Side-chain replacements in a nanobody against a molybdopterin synthase subunit

The target was the molybdopterin synthase sulfur carrier subunit from Burkholderiales.

Target sequence: MSGATIKVLYFARVAELVGKRTEDWPLAETVTGAQLLAALAARYPQLEPAERLKLAVNQTHVKVGASVRPGDEVAVFEPVTGG

Starting nanobody, numbered sequentially along the chain: QWQLVESGGGLVQAGGSLRLSCTASGFTISNFLMGWYRQTAGNEREWVALINSEGNKTYADSVKGRFTISRDNAKNTVYLQMNSLKPEDTAVYYCAALGSYGDKPKLYWGQGTPVTVSS

Computed backbone of the complex, before any changes:
Amino acid sequence: MSGATIKVLYFARVAELVGKRTEDWPLAETVTGAQLLAALAARYPQLEPAERLKLAVNQTHVKVGASVRPGDEVAVFEPVTGG
Amino acid sequence: QWQLVESGGGLVQAGGSLRLSCTASGFTISNFLMGWYRQTAGNEREWVALINSEGNKTYADSVKGRFTISRDNAKNTVYLQMNSLKPEDTAVYYCAALGSYGDKPKLYWGQGTPVTVSS
Repeated sequence: MSGATIKVLYFARVAELVGKRTEDWPLAETVTGAQLLAALAARYPQLEPAERLKLAVNQTHVKVGASVRPGDEVAVFEPVTGG
Repeated sequence: QWQLVESGGGLVQAGGSLRLSCTASGFTISNFLMGWYRQTAGNEREWVALINSEGNKTYADSVKGRFTISRDNAKNTVYLQMNSLKPEDTAVYYCAALGSYGDKPKLYWGQGTPVTVSS
């Protein structure tokens, strides 16, 4: 029983911009990672453009075309390398 | 080259209904997760409803049972039927297309349609 939510974990700068480190996000259907990242940027405009975001699903780094299903745990972060 | 245009907003008394429309041009909505969001002045943007390409719908708790999202892919249009409106539903309502272009996530916004619910 995965329910109609996913658990979103925000890291580093993303967590600062969102103002929280975790969130149960309503999701009653499977979407792609791209769709989810776009939805998060739509909810939190400070995350725009969504292209800067990356995700991991159930602790596995995935491409944005991967599926995200209700009950998944999704980490959201920026692909930042030191400078 | 792409555009989302919302319509149907306005002034309505509490308990009333409005139907919002959002029509896309420059792309087809068939493969997009489509959504409605809303924002009041000085507050964060709130998601309202989502509908995927298969027609599965998800609603925010604050509107569940009162609002219905639907899509008509032949008309390239998404709708939000808002019933039993309350003053707290007052906001600018934005249509969003949520997907990818190439290998990158893409977010397309309409310009918004204002809704005012008076008591």

All structures and binding outcomes were computational predictions, and none was measured experimentally.

1. For the p.Ile51Pro/p.Leu107Val nanobody, predicted affinity declined relative to the starting design, which remained the reference. Ile51 in CDR2 had made no stable target contact, whereas Leu107 in CDR3 had rested against target Ala41, Ala42 and Glu48. The variant could not be placed reliably. Proline may have disturbed the backbone, but this round did not separate the replacements.

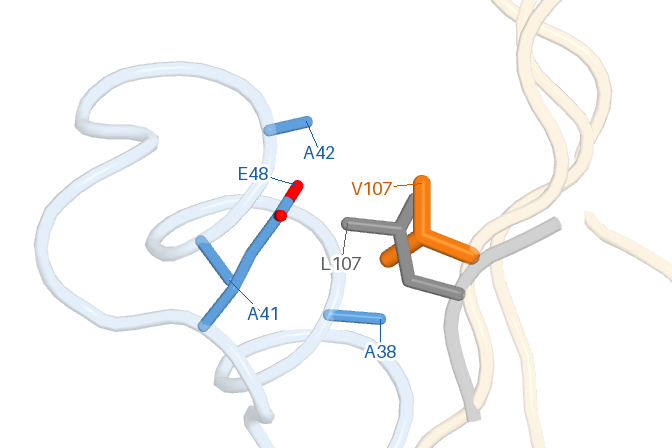
Position 107 in p.Leu107Val, with the old side chain gray, the new one orange and target Ala38, Ala41, Ala42 and Glu48 blue. Only one of the repeated predictions is pictured each time, with dashes for its possible hydrogen bonds; the text counts only contacts that most of the models share.

2. The pair p.Asn52Arg/p.Leu98Tyr was judged likely to be strongly detrimental to binding and was discarded. Asn52 in CDR2 had grazed target Glu29 and Thr30, while Leu98 in CDR3 had covered the target's helical Ala38 and Ala39. No dependable binding mode emerged, and either larger side chain could have crowded the interface.

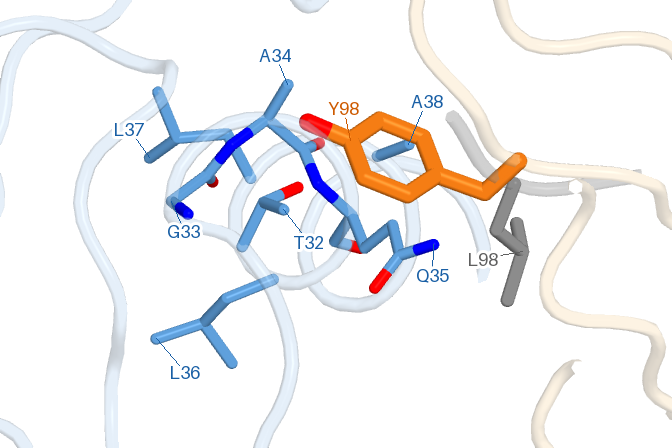
The p.Leu98Tyr replacement, overlaid on the reference pose beside target residues Thr32 to Ala38.

3. The prediction for p.Thr58Asp was unfavorable, so threonine stayed. Thr58 in CDR2 had lain against target Ala28 and hydrogen-bonded to its backbone. Aspartate, which left the complex uncertain, lacks both the hydroxyl donor and the methyl group, and its charge probably suited this backbone poorly.

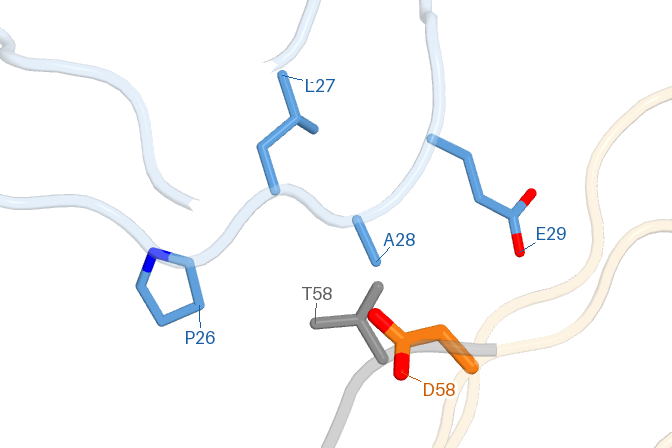
The p.Thr58Asp replacement near target Pro26, Leu27, Ala28 and Glu29.

4. The modelled effect of p.Leu98Phe was to reduce binding, and the reference stood. Leucine had fitted against target Ala38 and Ala39, whereas phenylalanine gave no trustworthy arrangement. Since both are hydrophobic, shape or size was the likelier difficulty: a rigid ring may not settle against this closely approached helix.

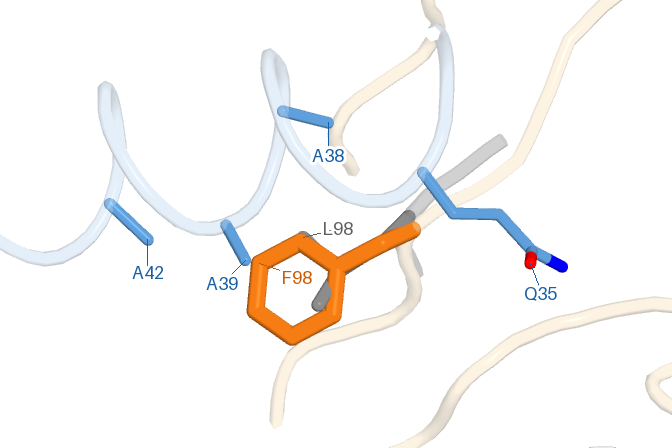
The p.Leu98Phe replacement with target Gln35, Ala38, Ala39 and Ala42.

5. With p.Leu107Val alone, computed affinity improved, and the variant became the reference. Valine exchanged leucine's contacts with target Ala41, Ala42 and Glu48 for one with Ala38. Binder Tyr37 gained a hydrogen bond to the backbone of target Ala39, while binder Pro105 left target Val64. The shorter side chain may have let the nanobody settle differently on the helix. The result also implicated the binder's Pro51 in the decline of round 1.

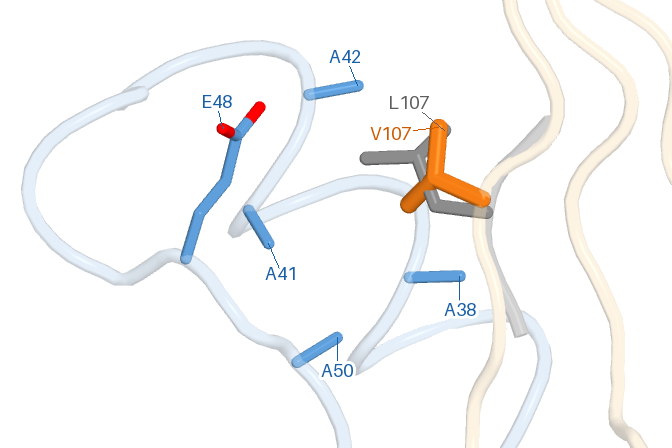
The p.Leu107Val replacement among target Ala38, Ala41, Ala42, Glu48 and Ala50.

6. The CDR3 pair p.Gly99Gln/p.Pro105Glu was expected to harm binding severely and was dropped. Gly99 had skimmed target Ala34, Gln35 and Ala38, and binder Pro105 had nestled among target Ala34, Leu37, Ala50 and Glu51. The variant's placement was unresolved. A carboxylate would plausibly suit that largely nonpolar, acid-edged patch poorly, although crowding by glutamine could also have contributed.

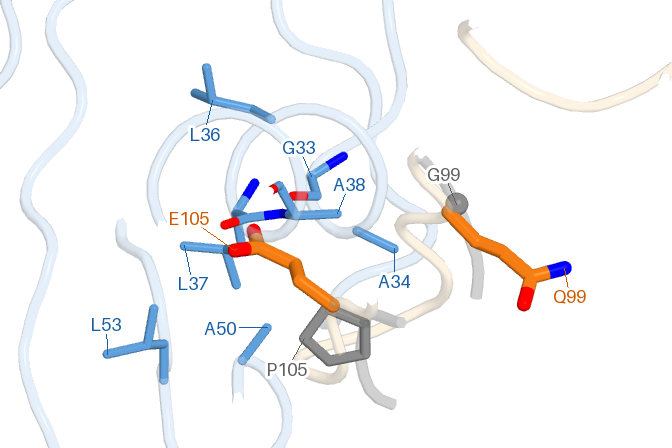
The p.Gly99Gln/p.Pro105Glu variant superimposed on the reference pose, near target Ala34, Leu37, Ala38, Ala50 and Leu53.

7. Evaluation of p.Phe32His in CDR1 returned an unfavorable prediction, and phenylalanine was kept. Its light touch on target Gln35 vanished, as did the hydrogen bonds from binder Asn31 and Asn52 to target Gln35 and Thr30, respectively. Binder Asn56 gained a hydrogen bond to target Glu29, but binder Glu54 approached that same negative charge. These scattered changes suggested that the phenyl ring helped to position the loops.

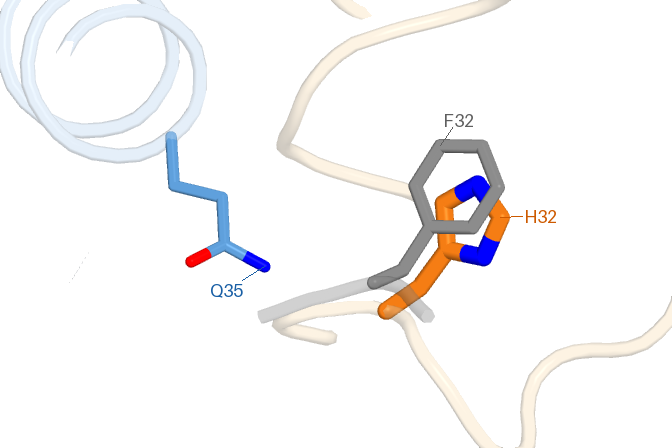
The p.Phe32His replacement beside target Gln35.

8. Introducing p.Asn31Leu/p.Leu98Phe greatly reduced predicted binding, and neither replacement was retained. The backbone of Asn31 in CDR1 had hydrogen-bonded to target Gln35, and binder Leu98 had met target Ala38 and Ala39. New contacts could not be assigned with confidence. Phenylalanine was suspect after round 4, but the contribution of leucine at 31 remained unknown.

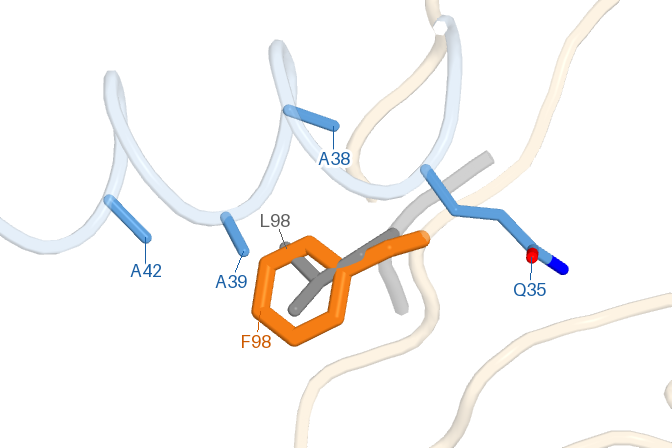
The p.Leu98Phe replacement shown against target Gln35, Ala38, Ala39 and Ala42.

9. For p.Gly99Tyr/p.Lys104His, modelled affinity fell steeply, leaving the reference unchanged. In CDR3, Gly99 had lain just within reach of the target helix, and Lys104 had leaned on target Glu51. No credible complex was obtained. The loop may have needed glycine's small size or flexibility, or lysine's long, positive side chain beside the acid.

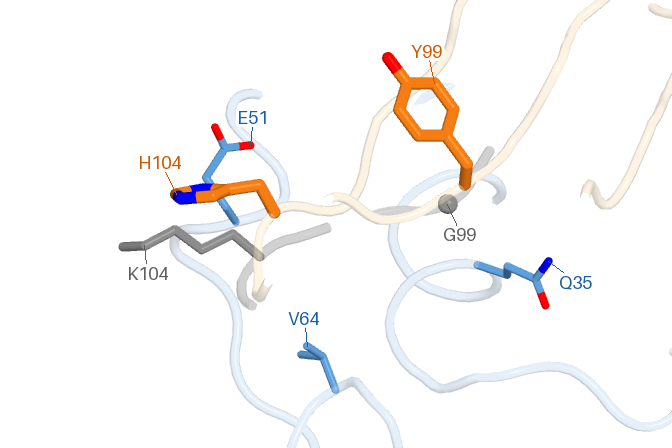
The p.Gly99Tyr/p.Lys104His replacements with target Gln35, Glu51 and Val64.

10. The combination p.Phe32Arg/p.Leu98Ser was predicted to be highly detrimental and was set aside. Binder Phe32 had brushed target Gln35, and binder Leu98 had covered target Ala38 and Ala39, but the variant had no well-defined position. Small, polar serine probably covered those methyl groups poorly, while arginine may have unsettled CDR1.

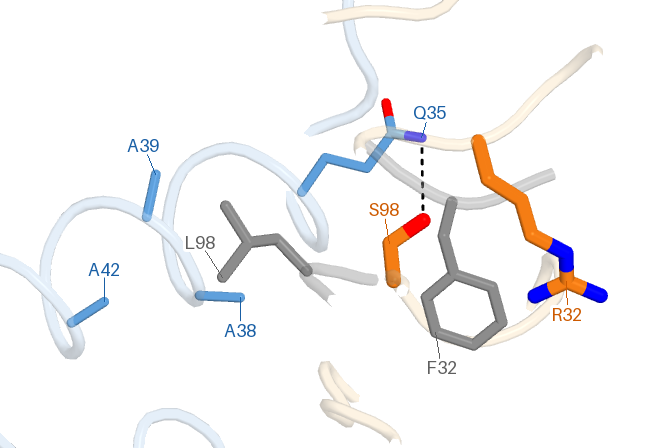
The p.Phe32Arg/p.Leu98Ser replacements near target Gln35, Ala38, Ala39 and Ala42.

11. The computed verdict on p.Asn31Thr/p.Asn56Trp was favorable, and both replacements entered the reference. Binder Thr31 preserved the backbone hydrogen bond to target Gln35. In CDR2, Asn56 had contacted only target Glu29, whereas tryptophan extended across Pro26, Leu27, Ala28 and Glu29. Elsewhere, binder Arg45 gained a salt bridge to target Glu48 and binder Leu50 reached target Trp25, while binder Tyr37 lost its hydrogen bond. Broader coverage by the indole was a plausible explanation, although neither replacement was tested alone.

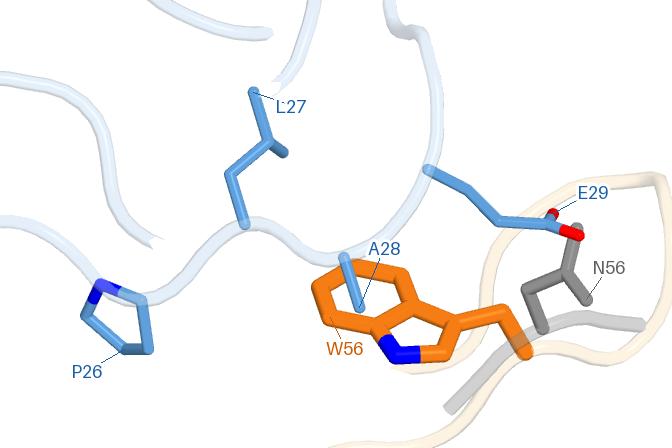
The p.Asn56Trp replacement alongside target Pro26, Leu27, Ala28 and Glu29.

12. The expected effect of p.Trp56Gly/p.Lys104Tyr was weaker binding, so the reference was kept. Glycine scarcely reached target Glu29, and the contacts just gained by binder Arg45 and Leu50 disappeared. Tyrosine removed a positive charge near target Lys54, but gave up Glu51 for a marginal contact with Ala34. Lost packing at either position may have outweighed any relief of repulsion.

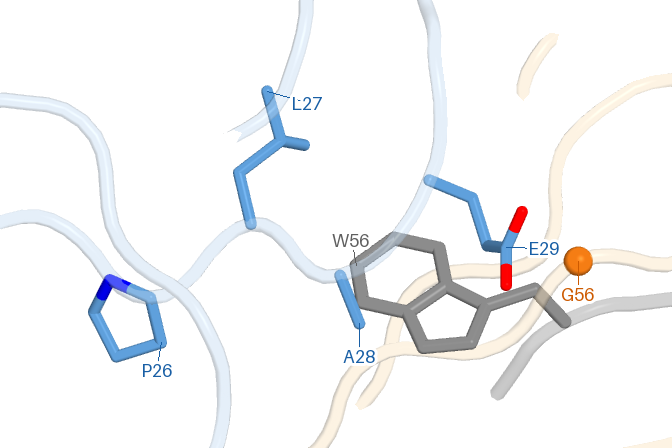
The p.Trp56Gly replacement with target residues Pro26 to Glu29.

13. For p.Phe32Leu, predicted affinity declined sharply, and the replacement was rejected. Leucine grazed target Gln35 just as phenylalanine had, so direct contact did not explain the loss. However, binder Thr31 lost its hydrogen bond to Gln35, and binder Leu50 and Trp56 parted from target Trp25 and Leu27, respectively. As with histidine, this suggested a supporting role for phenylalanine, one that hydrophobicity alone could not fill.

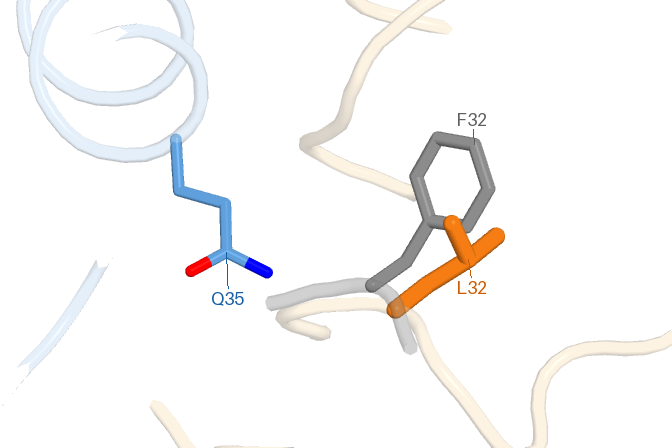
The p.Phe32Leu replacement next to target Gln35.

14. The CDR3 pair p.Gly102Asp/p.Val107Leu was judged likely to benefit binding and gave the new reference. Position 102 made no persistent target contact before or after. Leucine kept target Ala38 and added Ala41, Ala42 and Glu48, and binder Pro105 regained target Val64, although binder Arg45 lost its salt bridge and binder Trp56 covered less. Because valine had been preferred in round 5, either leucine's value depended on its surroundings or aspartate helped indirectly.

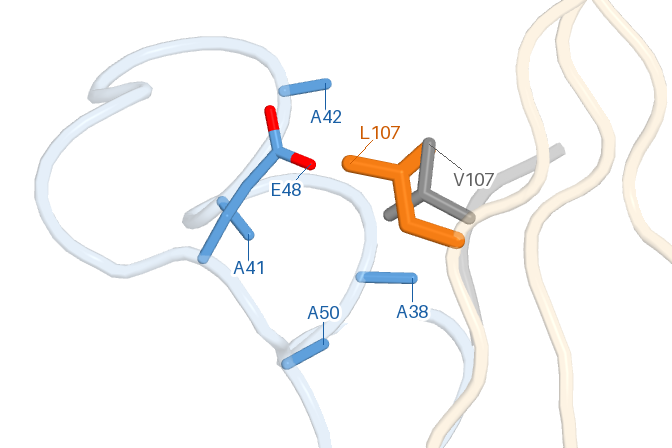
The p.Val107Leu replacement among target Ala38, Ala41, Ala42, Glu48 and Ala50.

15. The prediction for p.Lys106Tyr was strongly unfavorable, and lysine stayed. This CDR3 residue had formed a salt bridge with target Glu51, and with tyrosine the nanobody found no reliable orientation. A neutral ring cannot reproduce that pairing, which suggested that positive charge mattered here.

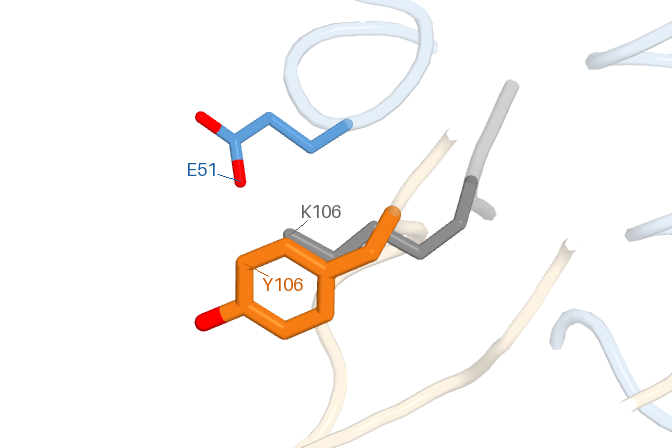
The p.Lys106Tyr replacement beside target Glu51.

16. Introducing p.Thr31Asn/p.Trp56Gly greatly reduced modelled binding, and the variant was not adopted. Asparagine retained the backbone hydrogen bond to target Gln35, but glycine only brushed Glu29. Farther away, binder Lys106 lost its salt bridge and binder Leu107 left target Ala38 and Glu48, despite new contacts for binder Leu33 and Tyr37. Removing the indole may have shifted the whole interface, although its effect was not isolated.

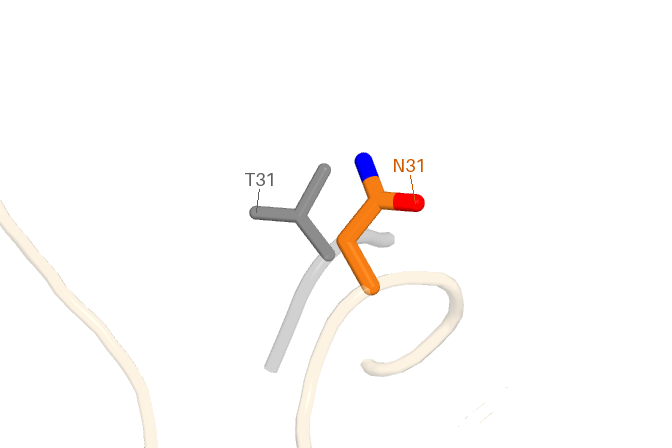
The p.Thr31Asn replacement, with no target residue near enough to be drawn.

The best design was that of round 14, which carried p.Asn31Thr/p.Asn56Trp/p.Gly102Asp relative to the start. It was predicted to bind far better than the starting nanobody, with a confidently modelled interface.

Final sequence: QWQLVESGGGLVQAGGSLRLSCTASGFTISTFLMGWYRQTAGNEREWVALINSEGWKTYADSVKGRFTISRDNAKNTVYLQMNSLKPEDTAVYYCAALGSYDDKPKLYWGQGTPVTVSS

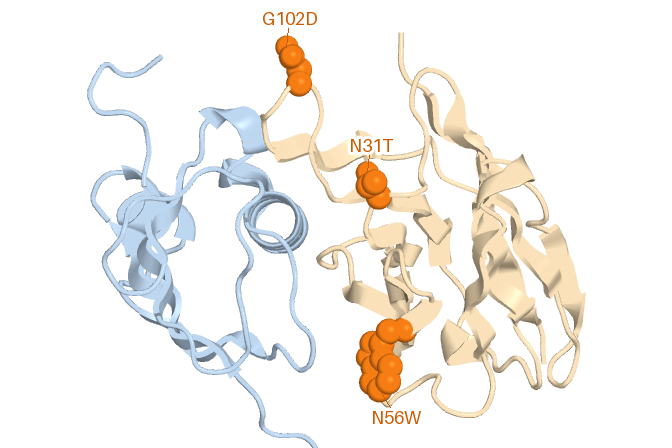
The final complex, with the target pale blue, the binder pale orange and side chains differing from the start as orange spheres.

Overall, the predictions favored nonaromatic, hydrophobic CDR3 side chains against the target's alanine-rich helices: Leu98 on target Ala38 and Ala39, Pro105 in the patch around target Leu37, and leucine or valine at 107, depending on context. Binder Tyr37 and Trp109 added packing on target Ala42. Complementary charges completed this surface, with binder Lys106 paired to target Glu51 and binder Glu44 to target Arg43. In the other binder loops, the predictions favored Phe32 and, as a pair, Thr31 and Trp56, which met target Gln35 and Glu29. They disfavored a ring at binder position 98, aspartate at 58, tyrosine at 106, histidine or leucine at 32 and, by inference, proline at 51. Glycine at 56, serine at 98, larger residues at 99, rings at 104 and glutamate at 105 also appeared best avoided, although that evidence came only from paired replacements.